The target is an RNA-binding S4 domain-containing protein from Verrucomicrobiota, and the sequence used may be one domain of it. Its binding site is a patch of short strands and loops that mixes charged, polar and hydrophobic side chains.

Target sequence: MESVRIDKWLWGTRVYKTRSDATEACRGSAIRHNGIIAKPSAKIRIGDNIVARTKALTRTLHVAGLTEKRVGAGLLSDYFEDQTPESEYEAAREKRENAKVFSHKGAGRPTKKDRRDITRLLGE

The starting design is an 85-residue minibinder with this sequence: QKLLQFFDEFMQKISEIFFAIVDFFKAIIKEYLEEAERRGDEEGARKARELLKALDKIDDSFQEIMQEIYRPIHSRLQELEKLLQ

Predicted starting complex, target first:
Amino acid sequence: MESVRIDKWLWGTRVYKTRSDATEACRGSAIRHNGIIAKPSAKIRIGDNIVARTKALTRTLHVAGLTEKRVGAGLLSDYFEDQTPESEYEAAREKRENAKVFSHKGAGRPTKKDRRDITRLLGE
Amino acid sequence: QKLLQFFDEFMQKISEIFFAIVDFFKAIIKEYLEEAERRGDEEGARKARELLKALDKIDDSFQEIMQEIYRPIHSRLQELEKLLQ
């Protein structure tokens, strides 16, 4: 496999929860492939750089592996190196804390995935 | 440094213009497709779908061409900027 569609890869590597979310992100110009806005059909290769503007934060990912299938969260380091600036994670954490204060207890509790993503980048 | 930034901005601008043009034509054809479907014009609808497929293939080809240009030039510009430091 020399290349894969960017929308499949974004879904397969869990940047988005569903294929539809990944496709819609591309259609909304939220995804850059080597600096260029990517249509869902864009083909990516190992060594490419992906910038994905998600709801929580803007992620910067260096492609290390290709997949057309959804992979387990523990395997993600085989598929990308996360180069997202620390400031993006800090800002996302602050936004989550503010949402908790306004939502009045319990609501908005971080999911296991959210905690793993944040913890993994912070080196925990 | 300045060379890489200029190259990236140039490639981005060309891509934005190209996709805007293709998206404009897709929007026109999609409106025609919706009207053809409402009227039961099966031949018009079929032709519209074929043209949308062709425009998708054009998007695919353009994206491949832009990356085939980007990768080697970006690599060469990185080397050049290193040597000029």
């Amino acid at each position: 496999m020399e290349s894969v569609r960017i929308d499949k890869w974004l879904w397969g590597t869990r940047v988005y929860k569903t294929r539809s979310d990944a496709t819609e992100a591309c259609r909304g110009s939220a995804i850059r492939h080597n600096g260029i806005i990517a249509k869902p059909s864009a083909k990516i290769r190992i060594g490419d750089n992906i910038v994905a503007r998600t709801k929580a934060l803007t992620r910067t990912l260096h492609v290390a592996g290709l997949t057309e299938k959804r992979v387990g969260a523990g395997l993600l380091s085989d598929y990308f190196e996360d180069q997202t600036p620390e400031s993006e994670y800090e800002a996302a954490r602050e936004k989550r804390e503010n949402a908790k204060v306004f939502s009045h207890k319990g609501a908005g509790r971080p999911t296991k995935k959210d905690r793993r993503d944040i913890t993994r980048l912070l080196g925990e | 440094q300045k060379l890489l930034q200029f190259f990236d901005e140039f490639m981005q601008k060309i891509s934005e213009i190209f996709f805007a043009i293709v998206d404009f034509f897709k929007a026109i054809i999609k409106e025609y497709l919706e009207e053809a479907e409402r009227r039961g014009d099966e031949e018009g609808a079929r032709k519209a779908r074929e043209l949308l497929k062709a425009l998708d293939k054009i998007d695919d080809s353009f994206q491949e061409i832009m990356q085939e240009i980007y990768r080697p030039i970006h690599s060469r510009l990185q080397e050049l900027e290193k040597l000029l430091q």

Two binder helices meet the site. From the first, Gln12 hydrogen-bonds to target Arg32, while Phe19 and Asp23 meet target Lys39. The second runs past the target's Lys39, Ser41, His33, Asn34, Arg45 and Asp48. All structures and binding outcomes here are computational estimates, and none has been measured. Each trial alters the best binder so far, called the parent, and is compared with it.

What happens on changing phenylalanine 19 to arginine, aspartate 23 to glutamine and glutamine 63 to tryptophan? The calculation disfavors the trio, and the parent stays. All three original residues touch target Lys39: Phe19 by packing, Asp23 by a salt bridge and Gln63 partly by a backbone hydrogen bond. The variant cannot be placed reliably. Removing an acid and adding a positive charge near a lysine may hurt, as may the bulky tryptophan.

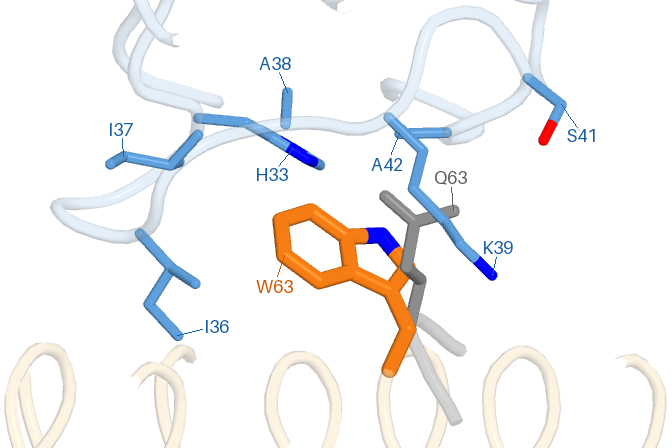
Glutamine 63 to tryptophan is shown near target Lys39, Ser41 and Ala42, with the old side chain gray, the new one orange and target residues blue. These views use one predicted model apiece and draw its polar contacts as dashes; the description keeps to bonds found in a majority of the models.

How does aspartate 59 to leucine fare? It is disfavored by the calculation and dropped. Asp59 only grazes target Lys39, yet with leucine the binding position becomes uncertain. A negative charge near that lysine may matter even without close contact.

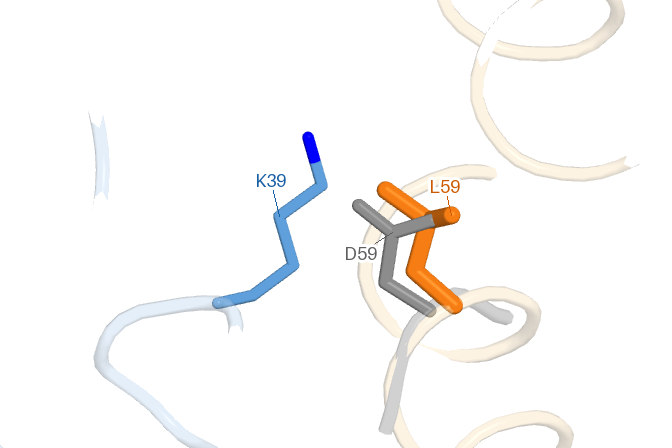
Aspartate 59 to leucine is shown with target Lys39.

What comes of lysine 2 to leucine with isoleucine 17 to proline? The calculation favors the pair, which becomes the parent. Neither position touches the target consistently, before or after. Elsewhere, binder Gln12 moves from target Arg32 to Ile37, binder Asp8 meets target Gly35, and binder Glu64 leaves target Lys43. Proline could reshape the first helix, but the contacts do not reveal which substitution helps.

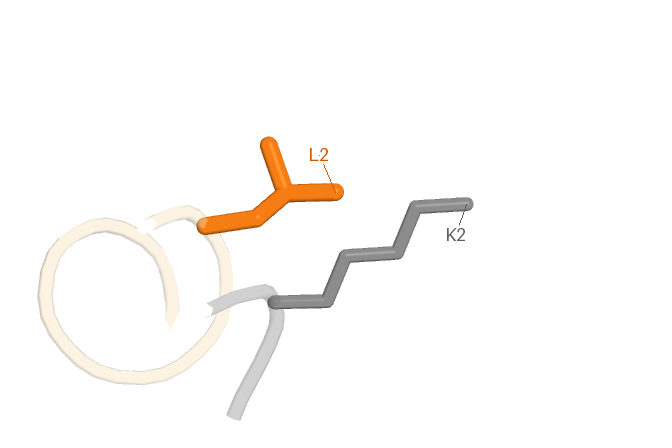
Lysine 2 to leucine is shown with the old binder laid onto the new pose and no target residue close enough to draw.

How does the design respond to aspartate 8 to asparagine, tyrosine 70 to tryptophan and arginine 71 to tyrosine? This set is strongly disfavored and is not kept. In the parent, Asp8 lies against target Gly35 and Tyr70 against target Asn34, while Arg71 pairs with target Asp48 but sits near the like charge of target Arg45. No dependable complex is predicted for the variant, so the cause is unclear.

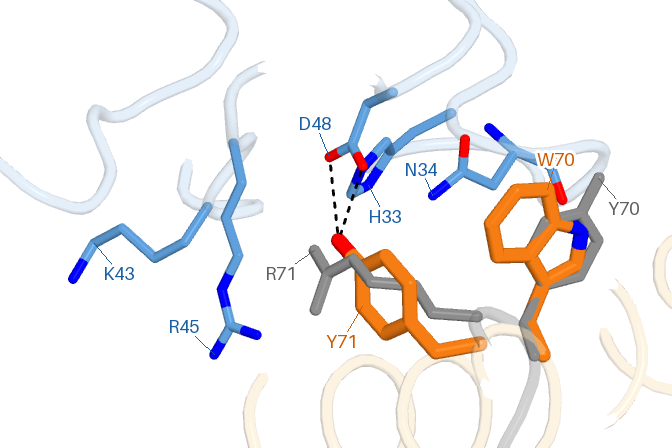
Arginine 71 to tyrosine and tyrosine 70 to tryptophan are shown near target His33, Asn34, Arg45 and Asp48.

What about lysine 53 to arginine, again with tyrosine 70 to tryptophan and arginine 71 to tyrosine? The calculation strongly disfavors these too, leaving the parent unchanged. Lys53 has no lasting target contact, and once more the variant's placement is uncertain. Suspicion falls on the shared substitutions at 70 and 71, without separating them.

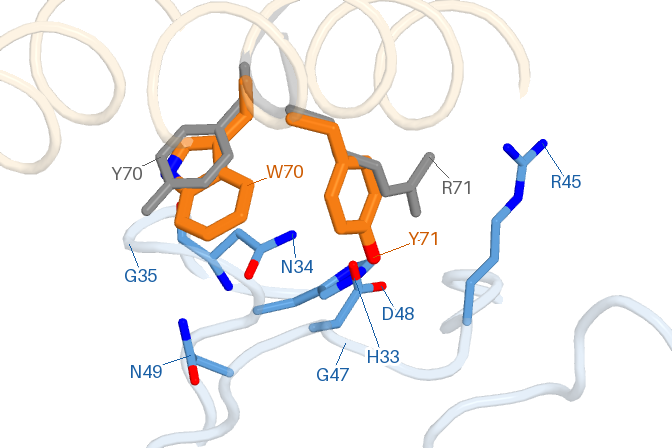
Arginine 71 to tyrosine and tyrosine 70 to tryptophan are shown near target Asn34, Arg45 and Asp48, with the variant laid onto the earlier design's pose.

What follows from leucine 3 to methionine, glutamate 16 to aspartate and arginine 71 to tyrosine? The combination is favored, and all three carry forward. Met3 stays out of contact, but Asp16 forms a salt bridge with target Arg32 that Glu16 did not. Tyr71 hydrogen-bonds to target His33 and Asp48 and rests against target Arg45, plausibly relieving charge repulsion. Binder Asp8 shifts to target Asn34 and Asn49, and binder Gln12 returns to target Arg32.

No single substitution can take the credit. Since Tyr71 is accommodated here, however, Trp70 becomes the likelier problem in the previous two trials.

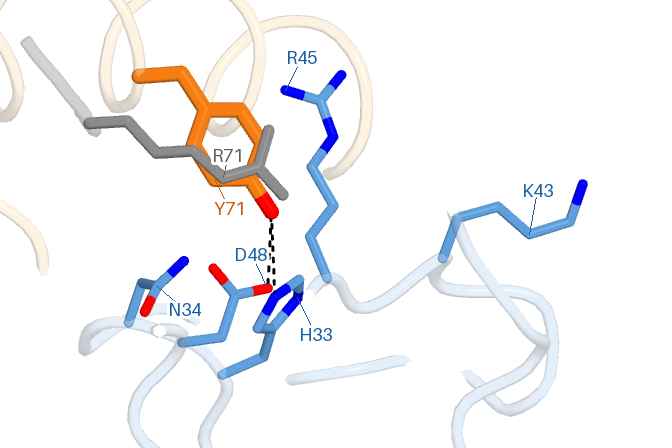
Arginine 71 to tyrosine is shown with target His33, Arg45 and Asp48.

What does phenylalanine 6 to isoleucine do? The calculation disfavors it, so Phe6 remains. Neither side chain makes steady target contact. Binder Asp60 and Gln63 gain hydrogen bonds to target Ser41, but binder Asp8 loses target Asn34 and Asn49, and binder Gln12 loses target Gly35. The ring may help position the first helix indirectly.

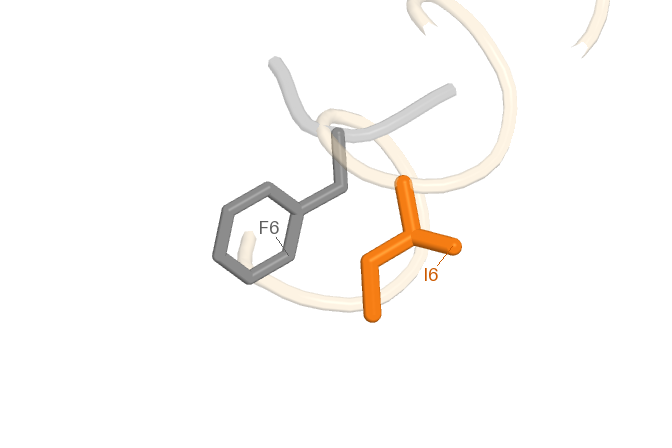
Phenylalanine 6 to isoleucine is shown with no target residue close enough to draw.

What is the effect of aspartate 8 to arginine? This substitution is favored and enters the parent. Asp8 touches target Asn34 and hydrogen-bonds to target Asn49, whereas Arg8 lies against both without that bond. Binder Asp60 and Gln63 also gain hydrogen bonds to target Ser41. A longer side chain may cover the asparagines better while letting the second helix settle.

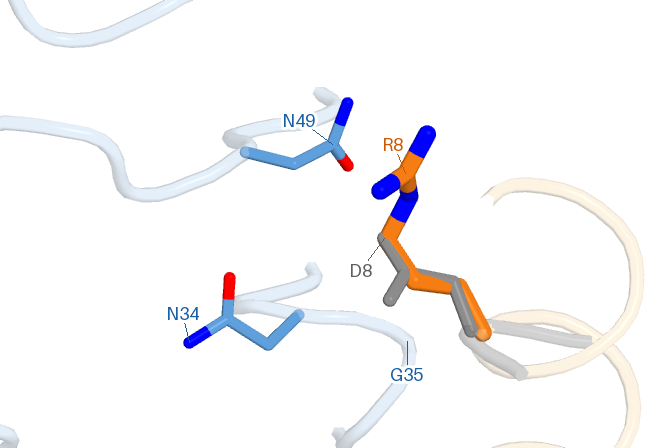
Aspartate 8 to arginine is shown with target Asn34, Gly35 and Asn49.

How do arginine 8 to serine, methionine 11 to serine and methionine 66 to phenylalanine fare together? They are strongly disfavored and discarded. In the parent, Arg8 covers target Asn34 and Asn49, and both methionines press against target Ile36. The variant has no trustworthy placement. Small serines probably give up packing, and a rigid ring may fit the isoleucine less well than flexible methionine, though these effects are not separated.

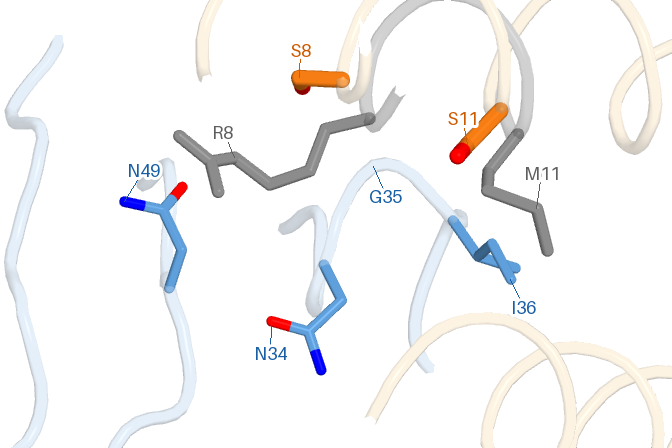
Methionine 11 to serine and arginine 8 to serine are shown near target Asn34, Ile36 and Asn49.

What happens with aspartate 16 to threonine? The calculation strongly disfavors it, and Asp16 stays. The salt bridge to target Arg32 dwindles to a glancing contact, as might be expected of a neutral side chain. Hydrogen bonds from binder Gln63 to target Ser41 and binder Tyr71 to target His33 also disappear, suggesting that this bridge steadies the wider interface.

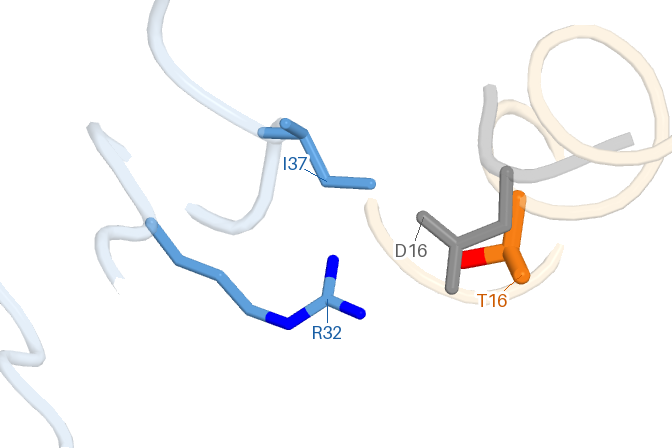
Aspartate 16 to threonine is shown with target Arg32 and Ile37.

What results from methionine 11 to valine, glutamine 67 to histidine and tyrosine 71 to tryptophan? Strongly disfavored by the calculation, the set is dropped. Val11 still touches target Ile36, His67 target His33, and Trp71 target Arg45 and Asp48. Gone, however, are the hydrogen bonds from Gln67 to target His33 and Asn34 and from Tyr71 to target His33 and Asp48. Packing alone seems a poor replacement, although the blame cannot be assigned to one position.

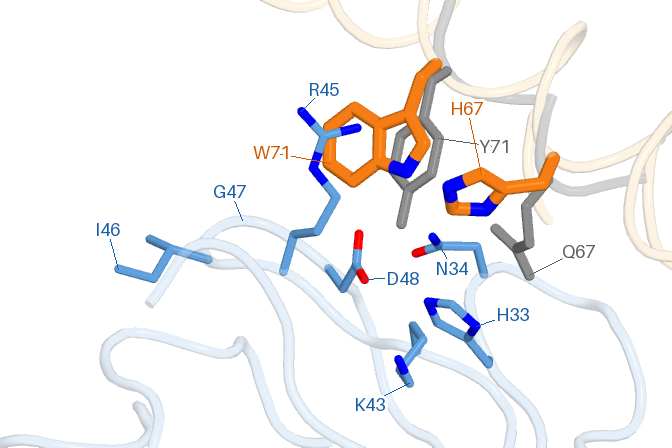
Tyrosine 71 to tryptophan and glutamine 67 to histidine are shown near target His33, Asn34, Arg45 and Asp48.

How does phenylalanine 19 to aspartate turn out? It is strongly disfavored, so the parent keeps Phe19. The ring spans target Ile36, Ile37 and Lys39, whereas aspartate only brushes Ile37. Binder Gln63 also loses its bond to the backbone of target Lys39. Despite the nearby positive charge, this spot appears to call for a large hydrophobic surface.

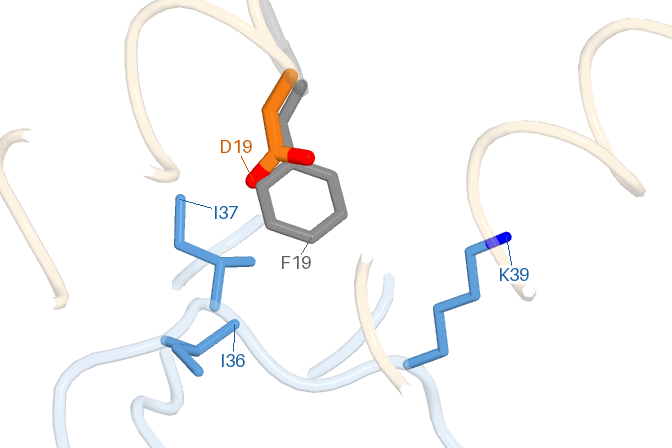
Phenylalanine 19 to aspartate is shown with target Ile36, Ile37 and Lys39.

What about aspartate 23 to glutamate with glutamine 63 to aspartate? The calculation strongly disfavors the pair, and neither is kept. Asp23 now only skims target Ser29 and Lys39, and Glu23 makes no steady contact. Gln63 hydrogen-bonds to target Ser41 and the Lys39 backbone and touches target Ala42, while Asp63 retains none of this. Binder Phe19 also leaves target Ile37 and Lys39. Position 63 is the likelier cause, since aspartate is shorter and lacks glutamine's hydrogen-bond donor.

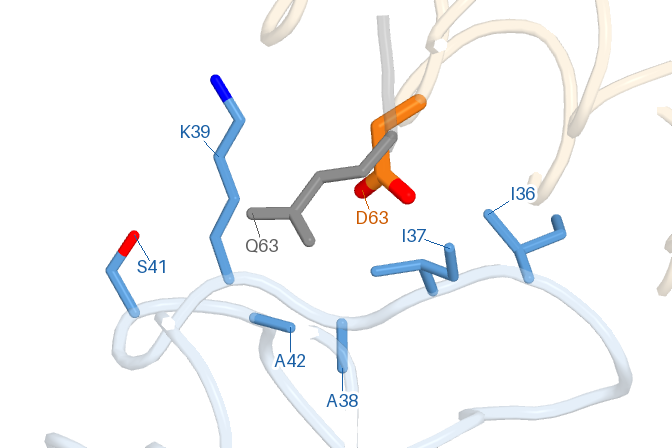
Glutamine 63 to aspartate is shown near target Ile37, Lys39, Ser41 and Ala42.

What comes of glutamine 12 to serine, glutamine 63 to asparagine and glutamate 79 to lysine? This combination is disfavored, and the parent stands. Ser12 scarcely reaches target Arg32 and Gly35, which Gln12 lies against, and position 79 stays out of contact. Asn63 keeps an amide but bonds to the backbone of target Ile37 instead of target Lys39 and Ser41. Shorter reach at either 12 or 63 could explain the result.

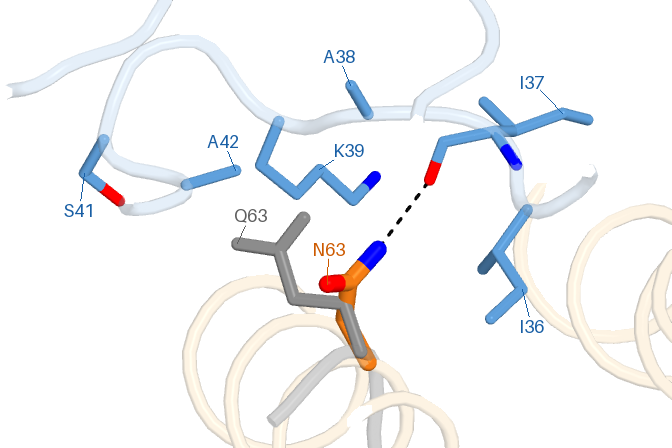
Glutamine 63 to asparagine is shown near target Ile37, Lys39 and Ser41.

What does arginine 8 to methionine do? The calculation rates it about the same, and Arg8 is retained. Methionine likewise lies against target Asn34 and Asn49, and also touches target Gly35. This suggests that arginine's advantage over aspartate does not depend on a positive charge, and that a long, flexible side chain is enough.

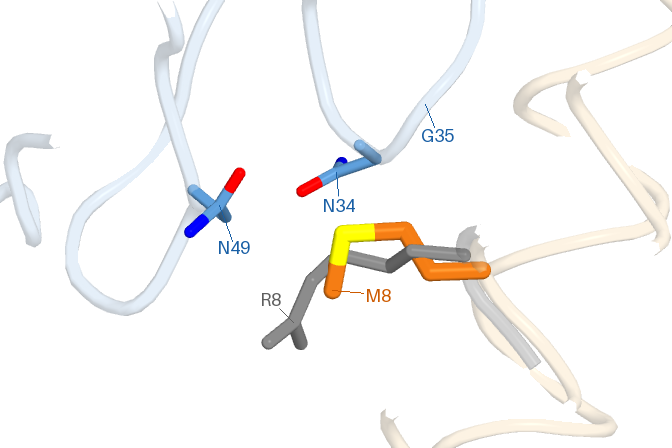
Arginine 8 to methionine is shown with target Asn34, Gly35 and Asn49.

How does aspartate 16 to glutamate fare? The substitution is strongly disfavored and not adopted. Glu16 keeps the salt bridge to target Arg32, and binder Tyr71 gains a hydrogen bond to target Asn34. However, binder Phe19 loses target Lys39, and binder Asp60 and Gln63 lose their bonds to target Ser41. The extra methylene may shift the binder. Together with the threonine result, this suggests that both charge and length matter.

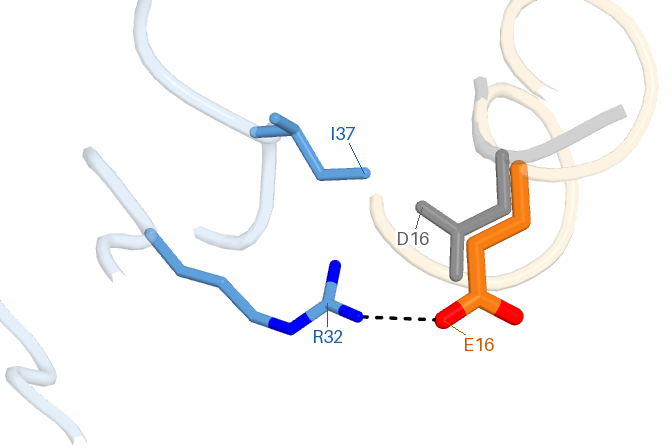
Aspartate 16 to glutamate is shown with target Arg32 and Ile37.

What is the effect of glutamine 67 to methionine? The calculation disfavors it, and Gln67 stays. Methionine touches target His33, Asn34 and Ile36 but cannot reproduce the amide's hydrogen bonds to the first two. Binder Phe19 also slips from target Ile37 and Lys39. Added hydrophobic contact apparently does not repay the lost polar ones.

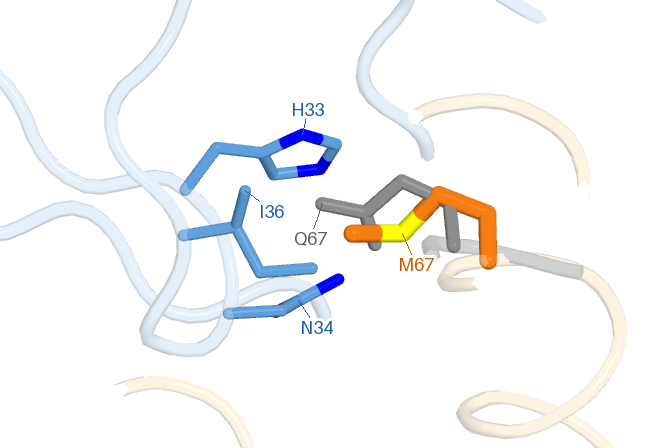
Glutamine 67 to methionine is shown with target His33, Asn34 and Ile36.

The best design overall carries Leu2, Met3, Arg8, Asp16, Pro17 and Tyr71. The calculation strongly favors it over the starting design and predicts its interface with confidence.

Its sequence is: QLMLQFFREFMQKISDPFFAIVDFFKAIIKEYLEEAERRGDEEGARKARELLKALDKIDDSFQEIMQEIYYPIHSRLQELEKLLQ

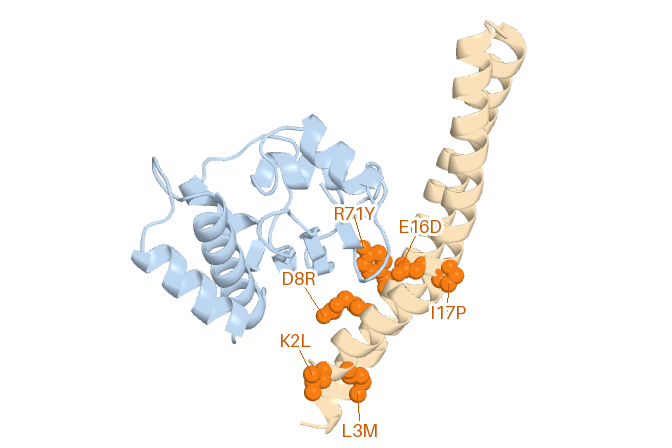
The whole final complex is shown with the target pale blue, the binder pale orange and the side chains that differ from the start as orange spheres.

For this target, the predictions favor a hydrophobic center surrounded by closely fitted polar contacts. Binder Phe19 covers target Ile36, Ile37 and Lys39, with binder Met11 and Met66 also meeting Ile36. On the first helix, they favor aspartate specifically at 16, facing target Arg32, and a long side chain such as arginine or methionine at 8, over target Asn34 and Asn49. On the second, they favor an acid at 59 beside target Lys39 and glutamine at 67 for target His33 and Asn34. With less direct evidence, they also favor glutamine at 63 for target Lys39 and Ser41, tyrosine at 70 against target Asn34, and tyrosine at 71 for target His33, Arg45 and Asp48.

The predictions argue against charge at 19, threonine or glutamate at 16, shorter side chains at 63, and trading the hydrogen bonds of 67 or 71 for packing alone. Tryptophan at 63, 70 or 71 appears only in disfavored combinations. A new salt bridge is no guarantee either, since one between binder Asp60 and target Lys39 arises in several disfavored variants. Positions outside the interface also need care: the predictions favor keeping Phe6, and favor Leu2 and Pro17 as a pair.